Client: The target is the ADP ribosyltransferase domain-containing protein from Pseudomonas.

Target sequence: MDPHRFTAIEIEGQTCFISRRANMFGHSRLYRPNPMDATQLVHEQEFALRTTSGAWKTVGKQIPRLSQPAIRNAQAHLTSLTTAWPASLEEASSAERLKFEADYLALSKASNAESFSEIAAYTEGGSAAINPVLRNGMRNATTSRFLRQFYKLKPWHGTAFRSTYVSSEGVACLEREIGAVFTDNGVQSASVSRANASRWSQDGFVSSNANSENHPVFFIFAPNVPKKNMFTGFLGDHVAIPPETRVQLGATTRVNGQLFAWFDAPERLVDQTYDLYTGAQEFWV

Starting minibinder: MDIDDLTDKQIDEIVDAFFRLRESDDGIDAFEAAAKELGLSEEEFFDLSEDVMKEWIENELYA

Predicted structure:
């Protein structure tokens, strides 16, 4: 037990442990000794709250769900995108599209090769040295150099599009778990252009094995999902979503057998997420 | 420097600097200023801030 990271508390006569800091709601993550090995702590998605009497109590396990108005808005938005795709969406782009183009041009002109050499390498095929490491929850010297440059890129806050492949289990999860939170631990390349994103399925941004069960999907990332301007990209439309970004599934639909999924930034952070490509459950530890 | 050496105020400042680096046009300047305040190189500070963000996310979790 590391006393610098946990505080012992009593709940109903049992010793439990909480993280040192409460979240923005005043709740602390609750850990219980593993009944099979008391030297290990287990988080069962419980939280602890200190009552006004000074006693501790549990706050129940929750899985985040979008509100009904948010679900309706996401479904209407996705329907609009698929009905008027892609010209109306790109033509509806606003000040954020203009900011993207201005930032792209400014960075390109500044001759930033020395400051962004790892970004240039990434866009020239170097992503194969980055994303597998990140998707395994790991860091090495190469990924660290890349990330230190990556976070210096200009942000962009418009809608972005990503064509990719997911497993059969991933498709089932996306269709079943509207309102759930998904994550990709790697960096997700996307485009401000729907048409260009459709061509990127040919790049093999598939994090899964190449096999006959990989299904084409089209991800739409709403303006609040964080994105960086990948100004070294060949087509002048490249954005990338930072590693370990959580996204909340608002809607799905199918057009000609391809699954479309719309994501927004989550209303709340959650402990349990699904892997974006396989539907495997992940727990934040 | 280690996450366990930081005060809660320093953690809040690191979290703010990292979000500004991620999302704001002035984020590079804010991040560099935060690194200098702690006496760390940008590389050291970035690596520390990733650890801080992981713990911050753990503390913010729940819906």
């Amino acid at each position: 037990m590391d006393p610098h990271r946990f505080t012992a508390i009593e709940i109903e006569g049992q010793t439990c442990f909480i993280s040192r800091r409460a979240n923005m709601f005043g709740h602390s993550r609750l850990y219980r000794p593993n009944p099979m090995d008391a030297t290990q702590l287990v988080h069962e998605q419980e939280f602890a709250l200190r009552t006004t009497s000074g006693a501790w109590k549990t706050v129940g396990k929750q899985i985040p769900r979008l509100s009904q108005p948010a679900i309706r808005n996401a479904q209407a938005h996705l329907t609009s995108l698929t009905t008027a795709w892609p010209a109306s969406l790109e033509e509806a782009s606003s000040a954020e599209r203009l900011k993207f183009e201005a930032d792209y041009l400014a960075l390109s002109k500044a001759s930033n090769a020395e400051s962004f050499s790892e970004i240039a390498a990434y866009t020239e095929g170097g992503s194969a040295a980055i994303n597998p490491v990140l998707r395994n929850g790991m860091r090495n010297a190469t990924t660290s150099r890349f990330l230190r440059q990556f976070y210096k890129l200009k942000p962009w806050h418009g809608t972005a599009f990503r064509s990719t492949y997911v497993s059969s289990e991933g498709v089932a999860c996306l269709e079943r778990e509207i309102g759930a939170v998904f994550t990709d631990n790697g960096v997700q390349s996307a485009s401000v252009s729907r048409a260009n994103a459709s061509r990127w399925s040919q790049d093999g941004f598939v994090s899964s094995n190449a096999n006959s069960e990989n299904h084409p999907v089209f991800f739409i990332f709403a303006p609040n999902v964080p994105k960086k301007n990948m100004f070294t990209g060949f087509l002048g439309d490249h954005v990338a979503i930072p590693p370990e970004t959580r996204v909340q599934l608002g809607a799905t639909t199918r057009v000609n057998g391809q699954l479309f999924a719309w994501f927004d930034a989550p209303e709340r952070l959650v402990d349990q997420t699904y892997d974006l490509y396989t539907g495997a459950q992940e727990f934040w530890v | 420097m280690d996450i366990d050496d930081l005060t809660d105020k320093q953690i809040d400042e690191i979290v703010d600097a990292f979000f500004r680096l991620r999302e704001s046009d002035d984020g590079i300047d804010a991040f560099e200023a935060a690194a200098k305040e702690l006496g760390l190189s940008e590389e050291e500070f970035f690596d520390l801030s990733e650890d801080v963000m992981k713990e911050w996310i753990e503390n913010e979790l729940y819906a």

Consultant: All structures and binding effects here are computed rather than measured, so they may be mistaken.

Client: What does L61E do? The binder's Leu61 sits in a loop, against the target's Leu269, Val270, Asp271 and Trp284.

Consultant: Predicted affinity is lower, and the mutant has no reliable placement on the target. A carboxylate probably suits this largely greasy patch poorly. The starting design remains the current lead.

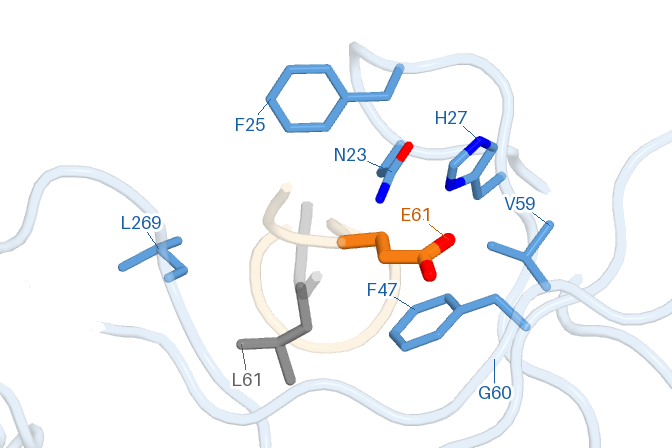
L61E overlaid on the lead's pose near the target's Phe25, Phe47 and Leu269, with the old side chain gray, the new one orange and target residues blue. Here and below, any dashes link polar atoms that lie close in one sampled model; the description keeps to bonds found in a majority of the models.

Client: What about D8K, F18L and E43K together? The binder's Asp8 grazes the target's Arg21, Phe18 rests on its Tyr151, and Glu43 lies against its Arg148.

Consultant: Computed binding goes down sharply, leaving the geometry uncertain. Lysines near arginines could repel, and leucine gives up an aromatic contact, but these effects cannot be separated.

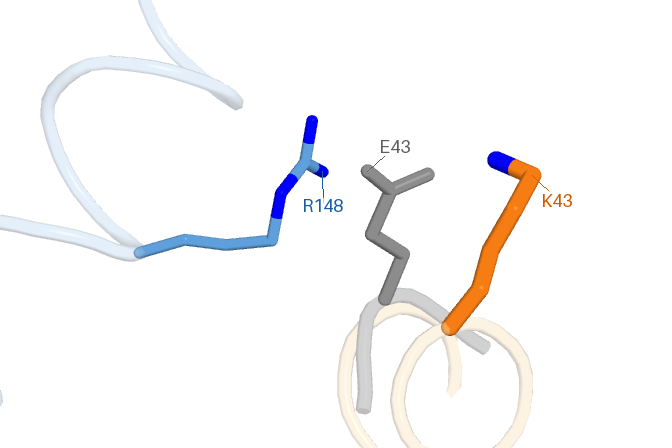
E43K overlaid on the lead's pose beside the target's Arg148.

Client: And F46M? Phe46, in the binder's third helix, nestles against the target's Leu147, Arg148 and Tyr151.

Consultant: This mutant is predicted to bind much more weakly, with no trustworthy arrangement. Methionine is hydrophobic too, so the site may need the flat, rigid shape of a phenyl ring.

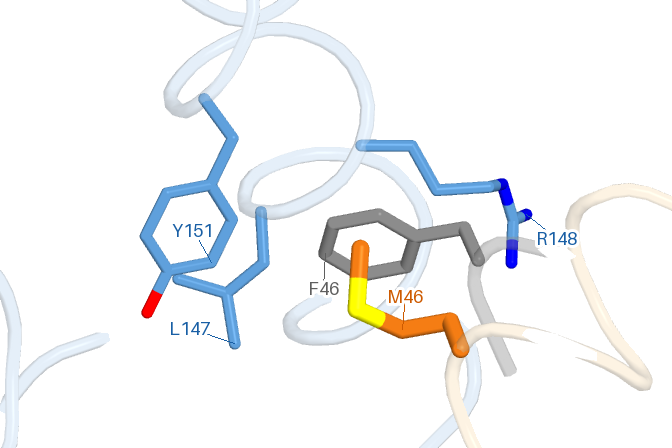
F46M beside the target's Leu147, Arg148 and Tyr151.

Client: Suppose F18H, F46Y and L61K are combined. The binder's two phenylalanines share the target's Tyr151, while Leu61 meets the patch around its Trp284.

Consultant: The combination ranks worse, and its contacts cannot be read with confidence. Each mutation makes a nonpolar contact more polar, a plausible cost, though none can be singled out.

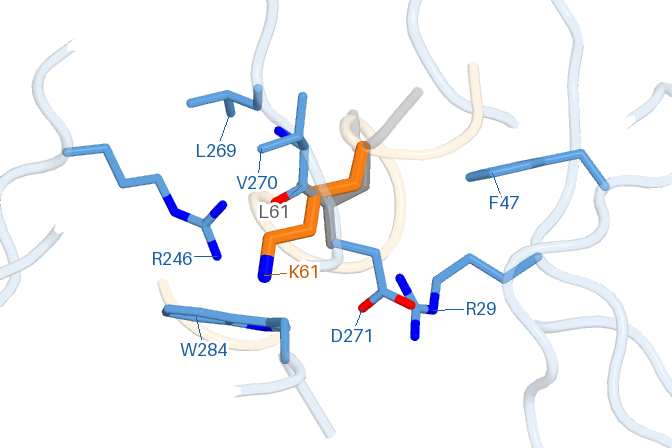
L61K overlaid on the lead's pose near the target's Arg246, Leu269, Asp271 and Trp284.

Client: How do D25Q, E58N and Y62D fare? The binder's Asp25 forms a salt bridge with the target's Lys99. Glu58 only brushes the target's Arg29, Tyr31, Trp284 and Val285, while Tyr62 touches its His27 and Phe47 and hydrogen-bonds to its Gln62.

Consultant: Together they are expected to reduce affinity, and no dependable pose emerges. Removing either the charge pair or the large aromatic side chain could be responsible.

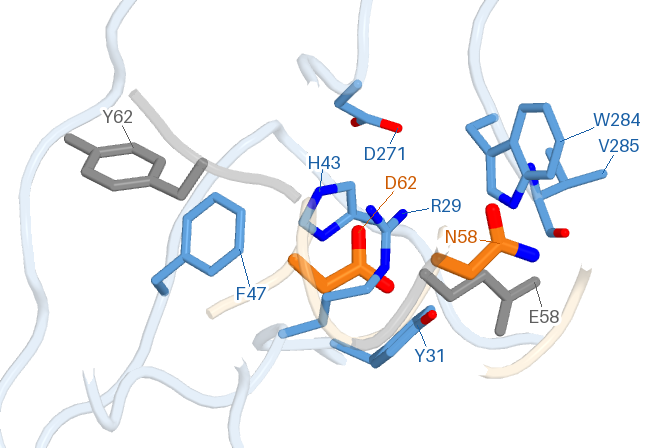
Y62D and E58N overlaid on the lead's pose near the target's Arg29, Tyr31, Phe47 and Trp284.

Client: What happens with L61K alone, replacing the binder leucine that touches the target's Leu269, Val270, Asp271 and Trp284?

Consultant: Computed binding goes down, and the placement is unresolved. Lysine might have paired with the target's Asp271, but both charges lose to leucine here, suggesting that nonpolar contact is what counts.

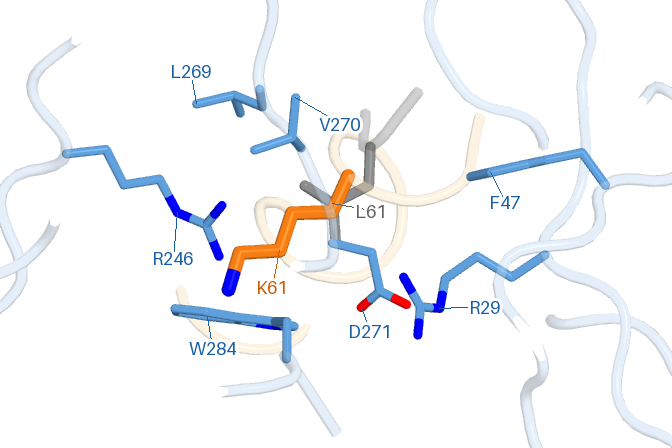
L61K overlaid on the lead's pose near the target's Leu269, Val270, Asp271 and Trp284.

Client: Take F18L, E58D and E60L. The binder's Phe18 contacts the target's Tyr151, Glu58 skims the area around its Trp284, and Glu60 leans on its Asn23.

Consultant: Predicted affinity is far lower, with no convincing pose. Both mutants containing F18L fall steeply, which hints that the ring matters, but each carries other mutations too.

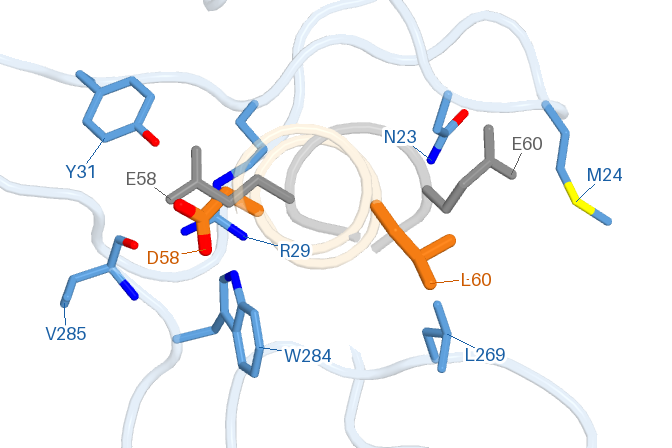
E60L and E58D overlaid on the lead's pose near the target's Asn23, Arg29 and Trp284.

Client: Now F46Y by itself. It keeps the binder's ring that lies against the target's Leu147, Arg148 and Tyr151, and adds a hydroxyl.

Consultant: It ranks far worse, and its position on the target is doubtful. Aromaticity alone seems insufficient. The hydroxyl may crowd the site or be buried without a hydrogen-bond partner.

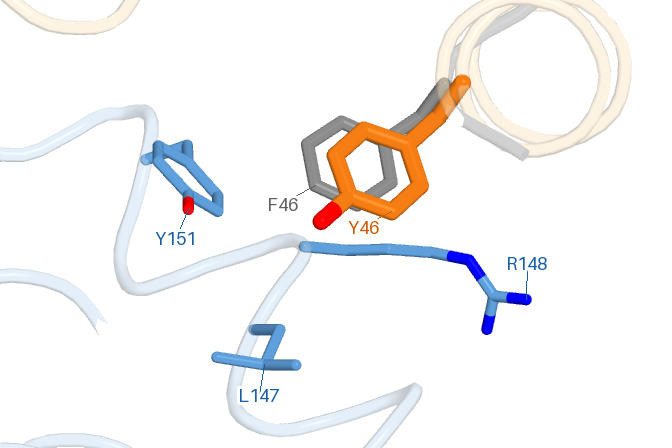
F46Y beside the target's Leu147, Arg148 and Tyr151.

Client: And F46H, a smaller ring in place of the binder phenylalanine at that same site by the target's Tyr151?

Consultant: Histidine is expected to reduce affinity greatly, again without a settled pose. Taken with methionine and tyrosine, this suggests a need for both phenylalanine's shape and its nonpolar character. The current lead is still the starting design.

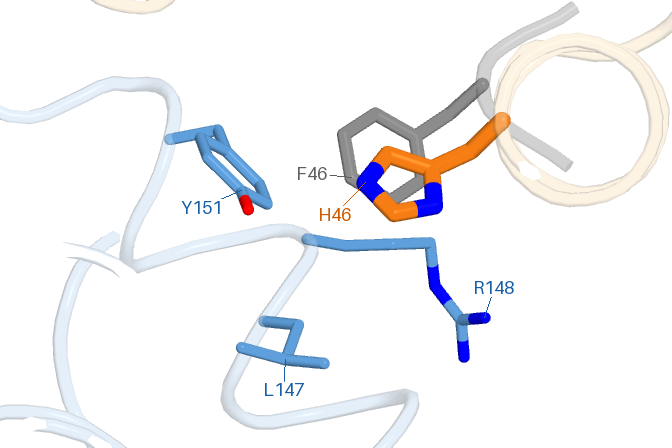
F46H beside the target's Leu147, Arg148 and Tyr151.

Client: What about R22N? Arg22, in the binder's first helix, touches the target's Tyr151 and hydrogen-bonds to its Thr245.

Consultant: Predicted affinity is higher, and this becomes the current lead. Asn22 contacts the target's Pro226, and the pose shifts. The binder's Tyr62 now touches and hydrogen-bonds to the target's Asp271, while Ile11 leaves the target's Arg21. The gain may come from that repositioning more than from asparagine's own contact.

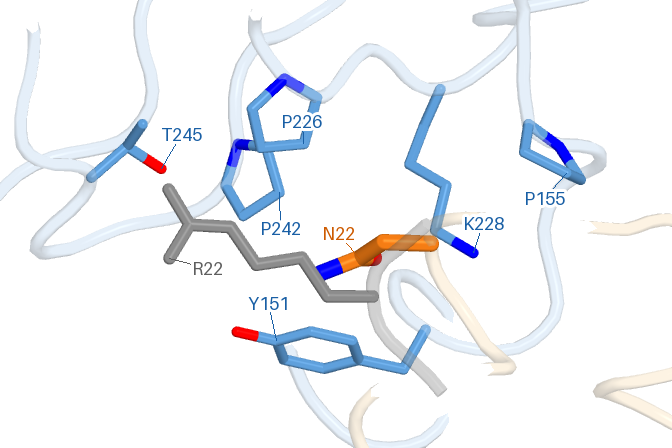
R22N among the target's Tyr151, Pro226, Lys228 and Thr245.

Client: On that background, what do E23D, I28V and S41E do? The backbone of the binder's Glu23 hydrogen-bonds to the target's His157, Ile28 in the second helix touches its Lys152, and the loop residue Ser41 has no lasting target contact.

Consultant: The mutant is predicted to bind more tightly, so all three join Asn22 in the current lead. Asp23 and Val28 keep the old contacts, and Glu41 finds no steady partner. As the pose shifts again, the binder's Asn22 trades the target's Pro226 for its Tyr151 and a backbone hydrogen bond to its Lys228, and Tyr62 stops resting against the target's Asp271. Shorter side chains may let the binder settle differently, but no single mutation can take the credit.

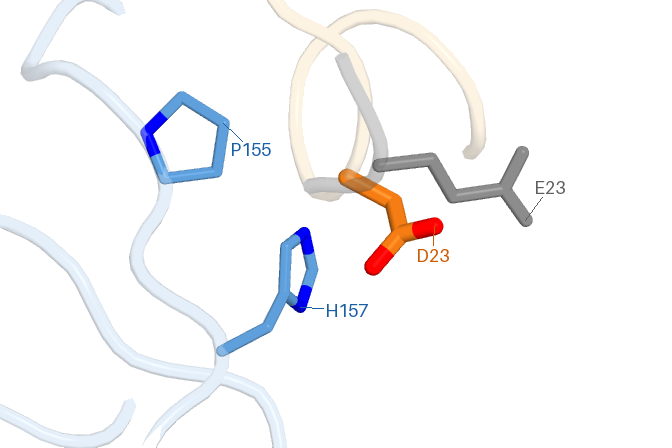
E23D beside the target's Pro155 and His157.

Client: Consider N22R, F46V and K54E. The binder's Asn22 meets the target's Tyr151 and Lys228, Phe46 occupies the site by its Leu147 and Arg148, and Lys54 sits near a like charge, its Arg139.

Consultant: Computed binding drops steeply, and no credible pose remains. Given the other substitutions at binder position 46, valine is the main suspect, though it is not isolated. Any benefit from the other mutations would be masked.

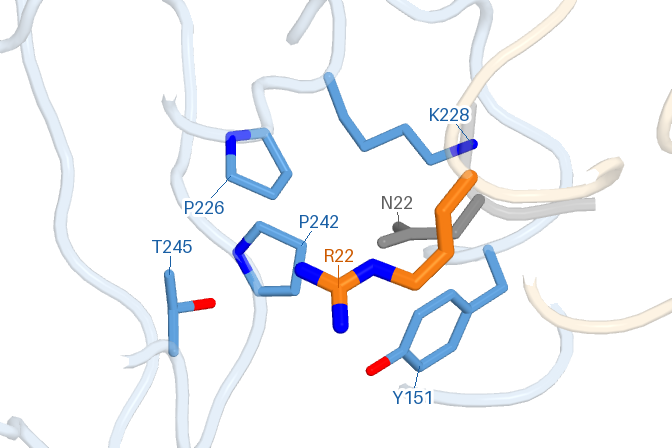
N22R overlaid on the lead's pose near the target's Tyr151, Pro226, Lys228 and Pro242.

Client: What does E50K do? Glu50, in the binder's third helix, makes a salt bridge with the target's Arg139.

Consultant: Predicted affinity is much lower, and the complex cannot be placed with confidence. The reversal likely turns attraction into repulsion.

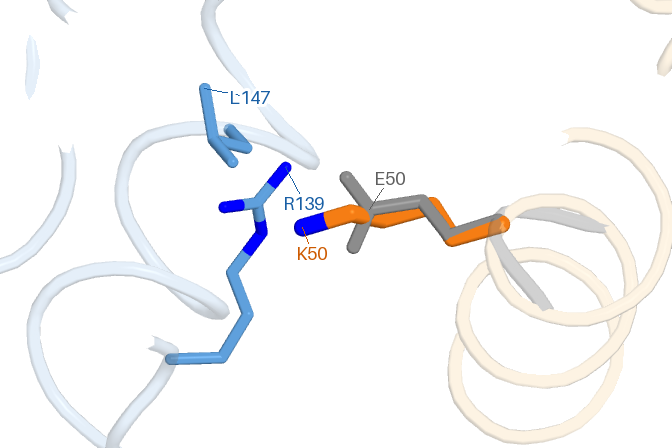
E50K overlaid on the lead's pose near the target's Arg139 and Leu147.

Client: And L21I? Leu21, in the binder's first helix, presses against the target's Tyr151 and hydrogen-bonds through its backbone to the target's Lys228.

Consultant: It is predicted to bind more weakly. Ile21 hardly reaches either residue, and the pose shifts. The binder's Val28 picks up the target's Phe116, and Phe31 picks up its Arg148 and Lys152. However, the binder's Asp47 loses its salt bridge to the target's Arg148, and Leu61 loses the target's Asp271. Branching nearer the backbone probably spoils the fit.

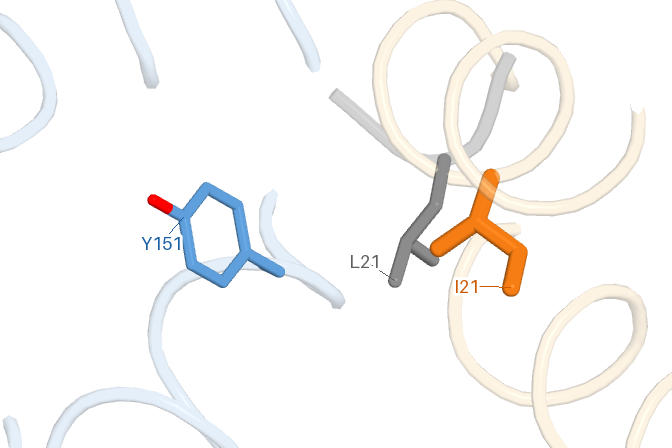
L21I beside the target's Tyr151.

Client: What about N22R alone on the current lead? The binder's Asn22 touches the target's Tyr151, with a backbone hydrogen bond to its Lys228.

Consultant: This is expected to enhance affinity greatly, and it becomes the current lead. Arg22 keeps both contacts and also reaches the target's Pro226 and Pro242. Elsewhere, the binder's Asp8, Asp12 and Glu55 gain salt bridges to the target's Arg20, Arg21 and Arg5, respectively. Asparagine outranks arginine in the starting background, so the preference appears to depend on context. With Asp23, Val28 and Glu41 present, the binder may sit where the longer side chain fits well.

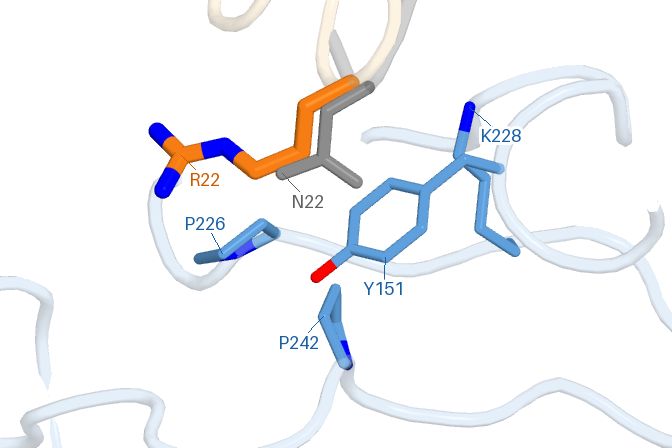
N22R among the target's Tyr151, Pro226, Lys228 and Pro242.

Client: How does E43F fare? The binder's Glu43 lies against the target's Arg148 and forms a salt bridge with it.

Consultant: It ranks about the same, so the current lead keeps glutamate. Phe43 still touches the target's Arg148. A ring against arginine may make up for the lost charge pair, or that pair may contribute little.

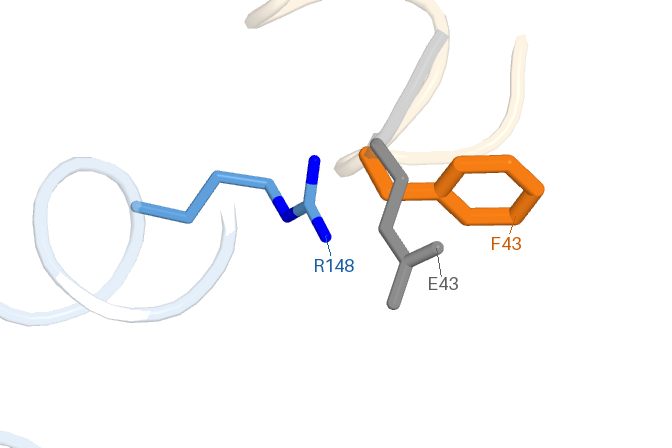
E43F beside the target's Arg148.

Client: Which design comes out best overall?

Consultant: The one carrying E23D, I28V and S41E, with the original Arg22 restored. It ranks far better than the start, and its predicted interface is confident.

Final sequence: MDIDDLTDKQIDEIVDAFFRLRDSDDGVDAFEAAAKELGLEEEEFFDLSEDVMKEWIENELYA

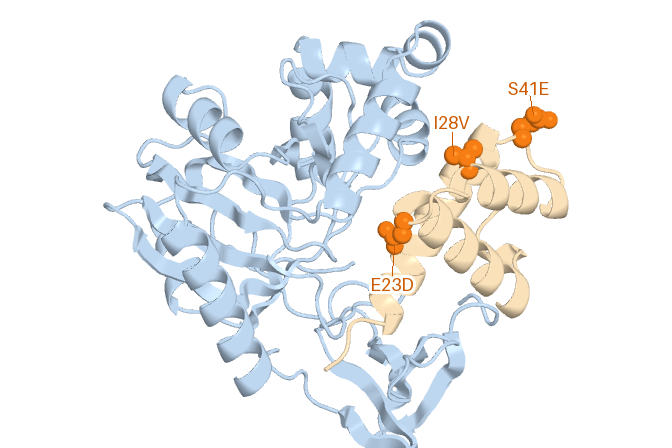
The whole final complex, with the target pale blue, the binder pale orange and side chains that differ from the start as orange spheres.

Client: So what does this target want from a binder?

Consultant: The predictions favor a closely fitted nonpolar cluster around the target's Tyr151. That means phenylalanine at binder position 46, leucine at 21 and, on weaker evidence, phenylalanine at 18. Arginine is favored at 22 when Asp23, Val28 and Glu41 accompany it. At the binder's tail, leucine at 61 suits the patch around the target's Leu269 and Trp284.

Around these contacts, the predictions favor acidic binder residues facing the target's arginines and lysines. Glu50 opposite the target's Arg139 has the clearest support. The binder's Asp4, Asp8, Asp12, Asp25, Glu42, Asp47 and Glu55 also form modelled salt bridges, though none is tested alone. Position 43 accepts either glutamate or phenylalanine.

The predictions argue against methionine, tyrosine or histidine at binder position 46, isoleucine at 21, either charge at 61, and lysine at 50.